# Varying a minibinder against a DUF3223 protein

The target, a DUF3223 domain-containing protein from Streptomyces phaeochromogenes: MAKVWVGTREFPSKASVTAEYQRILAKYPGDAAAVPAGSQRVTGSDDEAFIRDLIASHPDIVEKTGSGIDHFEVRHYDFGTRGVCLVRTDGTDIDVSLPWSVKHLPTTPPQ

The starting design, a 67-residue minibinder: SFLDAFREFTRPKLKEFLAMHKAGQPVTDAMLEELKESARKEFPGHPRRVEEHLADLEETFPAILAQ

In silico complex, binder last:
């Protein structure tokens, strides 16, 4: 299997990147008082940095970023699934698919 | 939002797949591909968003069946 890079971090495979982001998202089980209900802000600095580096591979990341990234939230959906929401500096937000980001990870080392 | 519409469209079939799985009936790759194709037909003006959310669905499908 081909090695991939998330930022400067080398991973042995896309599957290993998937395991890592699933491990990270599991730290954020949701806050019942949050809006939307059950969302949770990503507060770990290493977690935030990893998500930022991962979504940099998303083909539409420039459009998703918009005014700039303020922070990330983990959001919880049907069937016990989780996703990442990018909250912009202007207060708007948008979903960013981590599986789609993984599919587009570079297979060459960063400069 | 488009994500809300996409999830609402796919939810009934995913519930059906979960019920089939719990009843010991196989949920095949062909059934998953049929759902994907129905989603492409349902949202023909949004091909990039559809493919992004189909990637989400494909990644979470095993977790859905594990419930």
């Amino acid at each position: 299997m081909a090695k991939v890079w998330v930022g400067t971090r080398e991973f042995p495979s896309k599957a290993s990147v998937t395991a890592e982001y699933q491990r990270i998202l599991a730290k954020y089980p949701g806050d019942a008082a949050a809006v939307p209900a059950g969302s949770q802000r990503v507060t770990g600095s290493d977690d935030e940095a990893f998500i930022r580096d991962l979504i940099a591979s998303h083909p539409d990341i420039v459009e998703k970023t918009g005014s700039g990234i303020d922070h990330f939230e983990v959001r919880h959906y049907d069937f016990g699934t989780r996703g990442v929401c990018l909250v912009r500096t202007d207060g708007t937000d948008i979903d960013v698919s981590l599986p789609w980001s993984v599919k587009h990870l570079p297979t060459t080392p960063p400069q | 939002s488009f994500l809300d519409a996409f999830r609402e469209f796919t939810r009934p079939k995913l519930k059906e797949f979960l019920a089939m799985h719990k009843a010991g009936q196989p949920v095949t790759d062909a059934m998953l591909e049929e759902l994907k194709e129905s989603a492409r037909k349902e949202f023909p003006g949004h091909p990039r968003r559809v493919e992004e959310h189909l990637a989400d669905l494909e990644e979470t499908f095993p977790a859905i069946l594990a419930q």

The binder meets the site with two helices. Helix 1 lies along the target's Y77, D78 and F79. Helix 3 runs from a charged patch (the target's H58, D60, K64 and D95) past S97, P99 and W100, then back to F79. Every structure here is computed, and so is the effect of each sequence change; nothing is measured. Each variant is built on the best design so far, and its substitutions are kept only if it does better.

1. As a result of R49→Q/D56→E, predicted affinity decreases. The binder's E56 keeps the aspartate's hydrogen bond to the target's S97 and its contact with P99. Neutral Q49 escapes the like charge of the target's K64 but gives up a salt bridge to D95, which is the more visible cost.

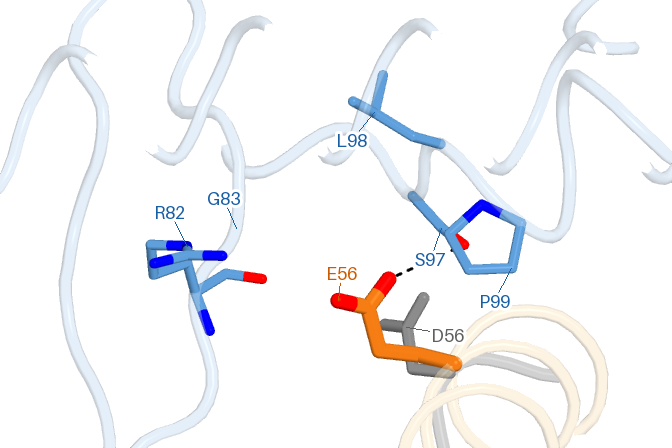
D56→E near the target's S97 and P99, with the old side chain gray, the new one orange and target residues blue. Each close-up shows one of several predicted models, with close polar atoms joined by dashes; only those that persist from model to model count as bonds in the text.

2. Applied to the starting design, L14→G/R49→Q/E58→A strongly disfavors binding in the prediction. The bridge to the target's D95 goes again, and the binder's G14 only grazes the F79 ring that leucine covered. Glycine also tends to destabilize helices, so it may explain the steeper fall. Position 58 has no steady contact either way.

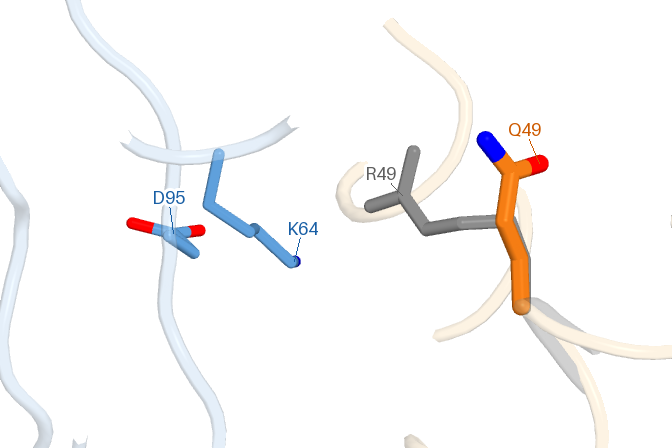
R49→Q beside the target's K64 and D95.

3. The predicted effect of L3→M/E59→F on binding is a reduction. The binder's M3 touches the target's Y77 and D95 just as leucine did, while F59 keeps P99 and reaches T18 and Y21 as well. The interface gains contact, so the contacts do not explain the result.

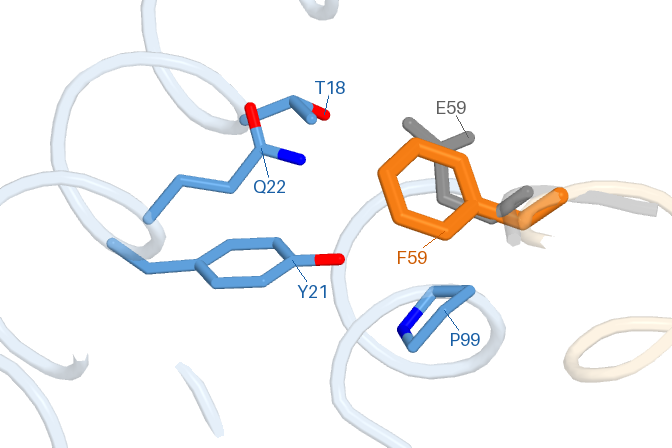
E59→F among the target's T18, Y21, Q22 and P99.

4. With L3→F/H53→R/T60→I introduced, predicted affinity rises sharply, and this becomes the best design so far. The binder's F3 sets an aromatic ring against the target's Y77 and D95. Where histidine hardly reached D95, R53 forms a salt bridge, taking over from R49 despite the nearby positive K64. I60 trades threonine's contact with the target's T81 for a hydrophobic one with F79, and the binder's E59 gains a hydrogen bond to Y21. Each change is chemically sensible, but none can be credited alone.

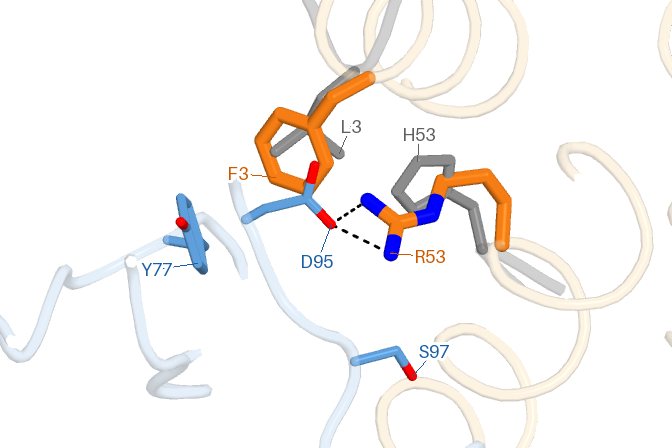
L3→F and H53→R with the target's Y77, D95 and S97.

5. Due to F61→H/P62→K, the modelled interaction is reinforced, and both substitutions join the best design so far. Neither position steadily touches the target, and the binder's E59 even loses its packing on the target's Y21 and a hydrogen bond to Q22. The contacts offer no explanation, though removing a proline may steady helix 3.

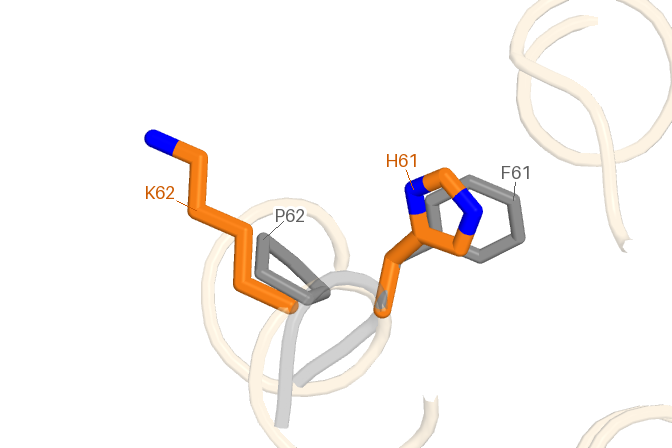
F61→H and P62→K, with no target residue close enough to be drawn.

6. The binder with L18→I/E52→D is predicted to be a much weaker hit than the best design so far. Its D52 still hydrogen-bonds to the target's H58 and S97 backbone and pairs with K64, but the shorter side chain leaves W100. I18 stays on the target's F79, while the binder's I64 and Q67 lose their hold there and A55 leaves K103. Even conservative substitutions can apparently disturb the fit along a whole helix.

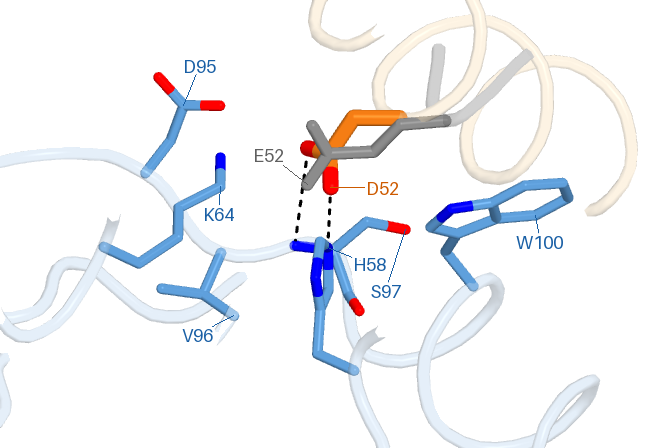
E52→D amid the target's H58, K64, D95, S97 and W100.

7. As a result of K15→R/A55→E/E58→D, computed affinity decreases. The binder's R15 rests on the target's F79 as lysine did. In the best design so far, E58 forms a salt bridge with the target's K103; shorter D58 loses it, and E55 picks it up while staying on P99 and W100. Moving the bridge may be a poor trade, or position 55 may suit a small residue.

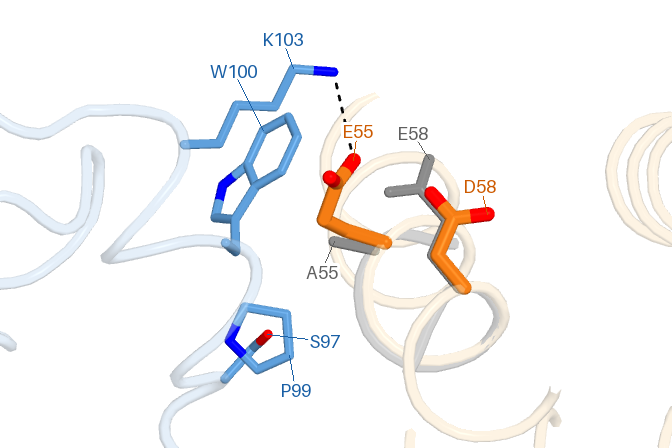
A55→E and E58→D near the target's P99, W100 and K103.

8. Applied to the best design so far, R11→G/L18→F/I64→M is expected to disfavor binding. The binder's F18 and M64 both remain against the target's F79. G11 has no side chain to pair with the target's D78, and that lost salt bridge, along with a glycine in helix 1, is a plausible cause.

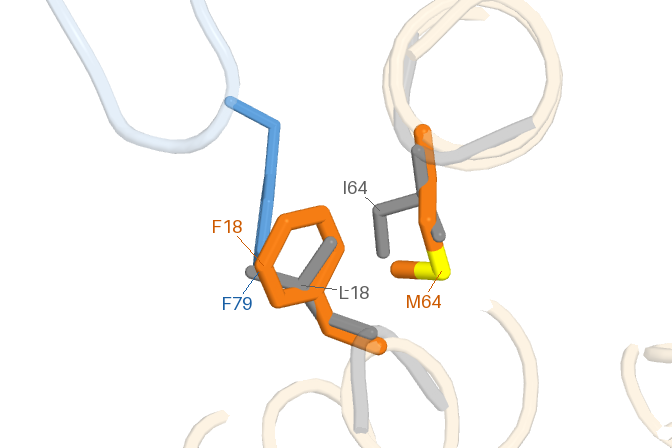
L18→F and I64→M around the target's F79.

9. The effect of A55→W/E58→D/I60→Q on modelled binding is a large reduction. For all its bulk, the binder's W55 touches the same target residues as alanine: P99, W100 and K103. D58 again drops the K103 bridge, and this time nothing replaces it. Polar Q60 leaves the target's F79 for T81, undoing a hydrophobic contact gained in variant 4.

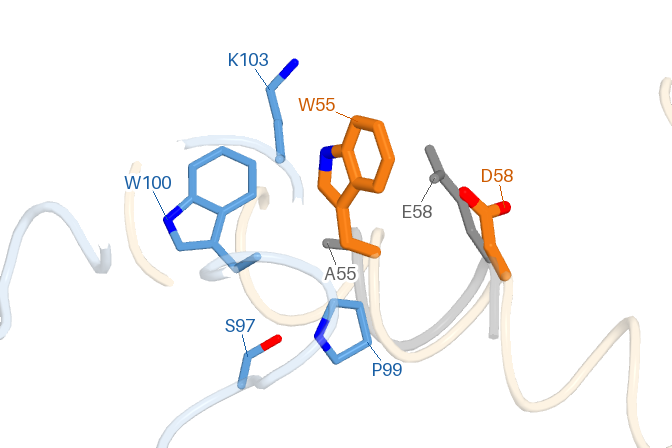
A55→W and E58→D beside the target's P99, W100 and K103.

10. With R48→I/D56→S introduced, predicted affinity falls steeply. The binder's S56 keeps the hydrogen bond to the target's S97 and removes a negative charge near D95, which looks harmless. I48, however, cannot form arginine's salt bridge with the target's D60 and scarcely reaches it. That seems the likelier cause, although the two changes are not tested separately.

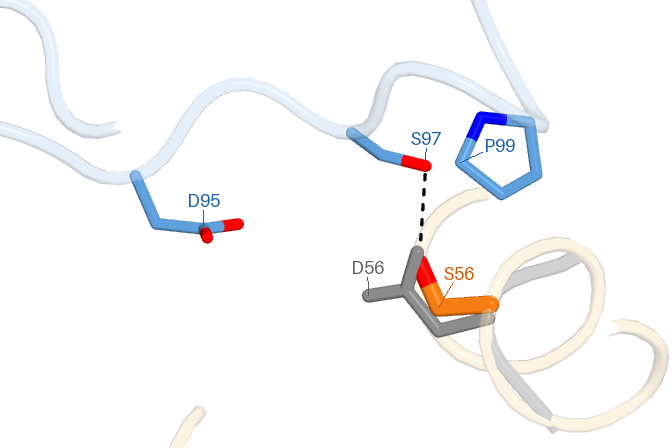
D56→S near the target's D95, S97 and P99.

11. Due to R11→Y/R48→K/E52→H, the predicted interaction is severely undermined. The binder no longer settles into a reliable position, so its new contacts cannot be read. The replaced residues formed salt bridges with the target's D78, D60 and K64, respectively, and disturbing them together may leave too little to orient the helices.

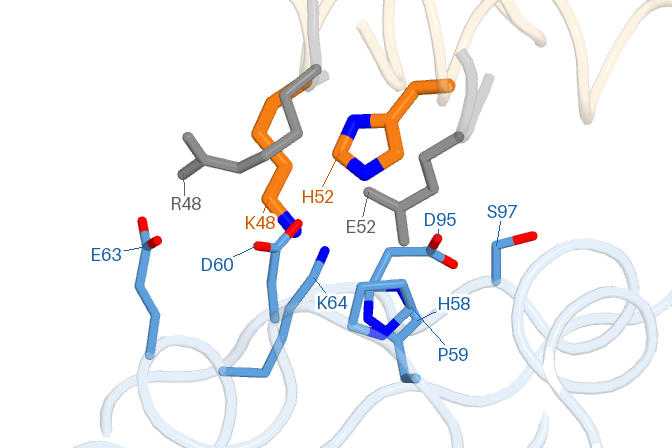
E52→H and R48→K, laid onto the earlier design's pose, near the target's H58, D60, K64 and S97.

12. The binder with L14→M/E52→K is a far weaker predicted hit than the best design so far. Its M14 keeps leucine's contact with the target's F79. K52 still lies against the target's S97 and W100, but loses the hydrogen bonds to H58 and the S97 backbone, and now faces K64 with a like charge. The charge reversal is the probable culprit.

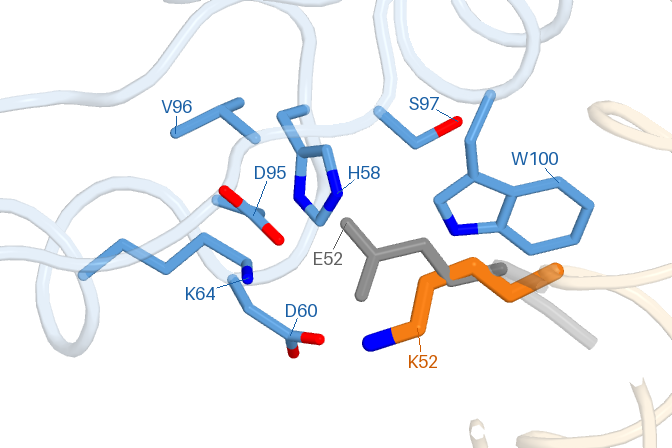
E52→K with the target's H58, K64, S97 and W100.

13. As a result of R11→A/L18→I/Q67→E, expected affinity decreases. The binder's A11 touches the target's F79 but forfeits the D78 bridge, and E67 lacks the amide that donated a hydrogen bond to the F79 backbone. I18 stays on that ring while the binder's I64 slips off, as in variant 6. The milder drop here hints that E52→D contributed to the large one there.

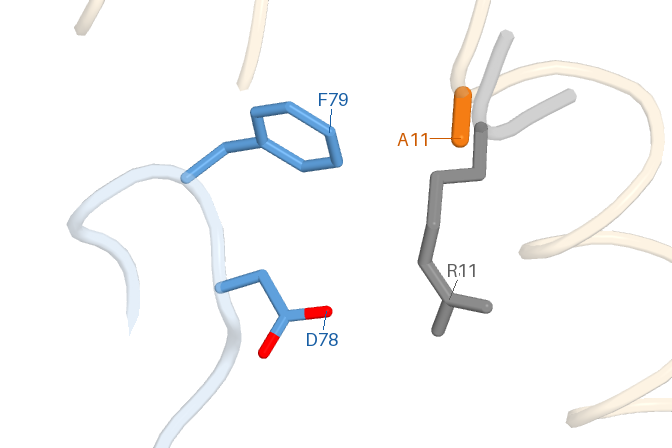
R11→A next to the target's D78 and F79.

14. Applied to the best design so far, L18→Q/E52→L weighs heavily against modelled binding. The binder's Q18 still touches the target's F79, though with a polar side chain. L52 keeps the packing on the target's S97 and W100, but can neither hydrogen-bond nor pair with K64. Filling this space without a carboxylate appears not to be enough.

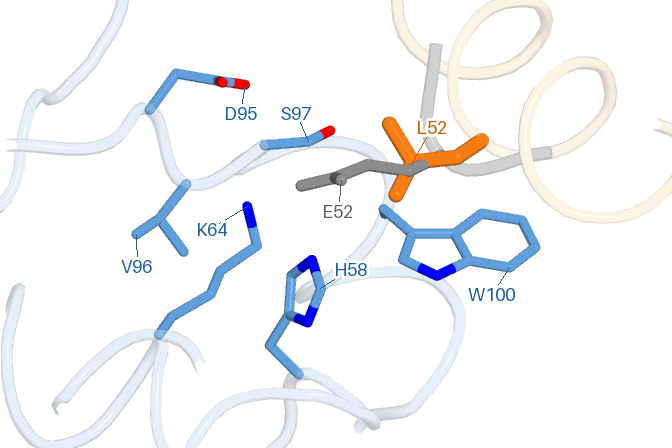
L52, from E52→L, among the target's H58, K64, S97 and W100.

15. The computed effect of E52→K/A63→R on binding is a large reduction. The binder's R63 reaches the target's G80 and T81 and hydrogen-bonds to the G80 backbone, but comes close to positive R82. K52 repeats the losses of variant 12. The same result with a different companion substitution strengthens the case against lysine here.

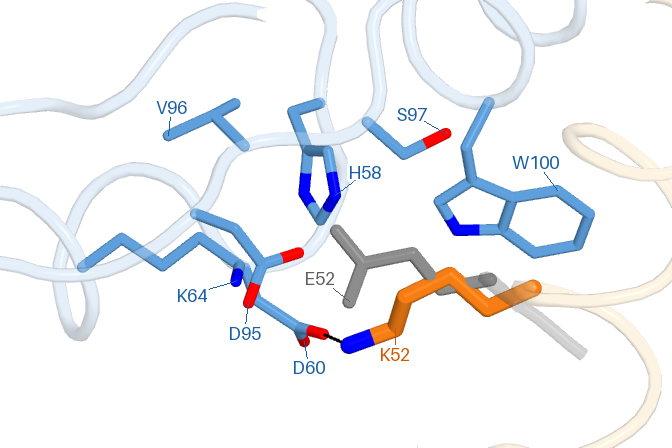
E52→K facing the target's H58, K64, D95 and S97.

16. With R48→K/R53→V/E59→M introduced, predicted affinity falls. The binder's K48 keeps its charge yet only brushes the target's D60, suggesting that arginine's reach matters. V53 gives up the salt bridge to the target's D95, and M59 stays on T81 and P99 but loses the hydrogen bond to Y21. Each substitution removes a polar interaction, so the cost may be shared.

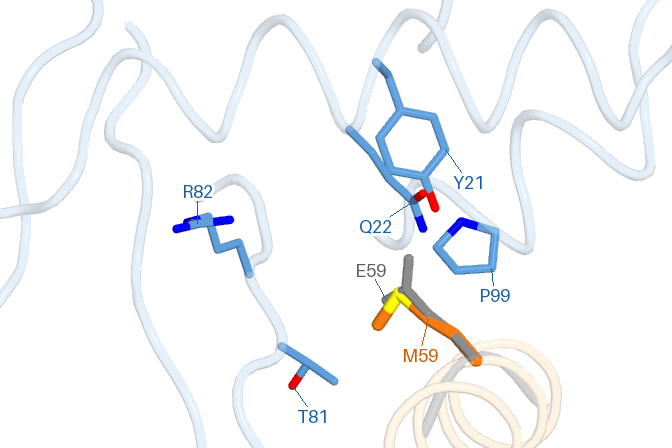
E59→M near the target's Y21, T81 and P99.

The best design overall is variant 5, which carries L3→F/H53→R/T60→I/F61→H/P62→K and is predicted, with a confidently modelled interface, to bind far better than the start: SFFDAFREFTRPKLKEFLAMHKAGQPVTDAMLEELKESARKEFPGHPRRVEERLADLEEIHKAILAQ

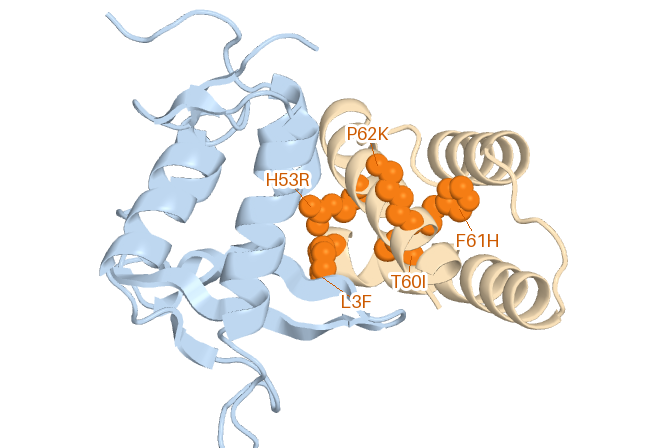
The final complex, with the target pale blue, the binder pale orange and the side chains that differ from the start as orange spheres.

So what does this target want? Since the substitutions all came in groups, the answer rests on patterns. The predictions most consistently favor glutamate at binder position 52, long enough to lie on the target's W100 while engaging H58, K64 and the S97 backbone. Every variant with a shorter, neutral or positive residue there does far worse.

They also favor arginines at binder positions 11, 48 and 53, opposite the target's D78, D60 and D95, and glutamates at 58 and 59, opposite K103 and Y21. The target's F79 is best surrounded by the binder's hydrophobic L14, L18, I60 and I64, with Q67 bonding to its backbone. The favored design also has phenylalanine at 3 against the target's Y77, small alanine at 55 over P99 and W100, and aspartate at 56 bonding to S97.

The predictions argue against glycine in helix 1, perhaps proline in helix 3, polar replacements for the hydrophobic residues around F79, and shortening a charged side chain until it loses its partner.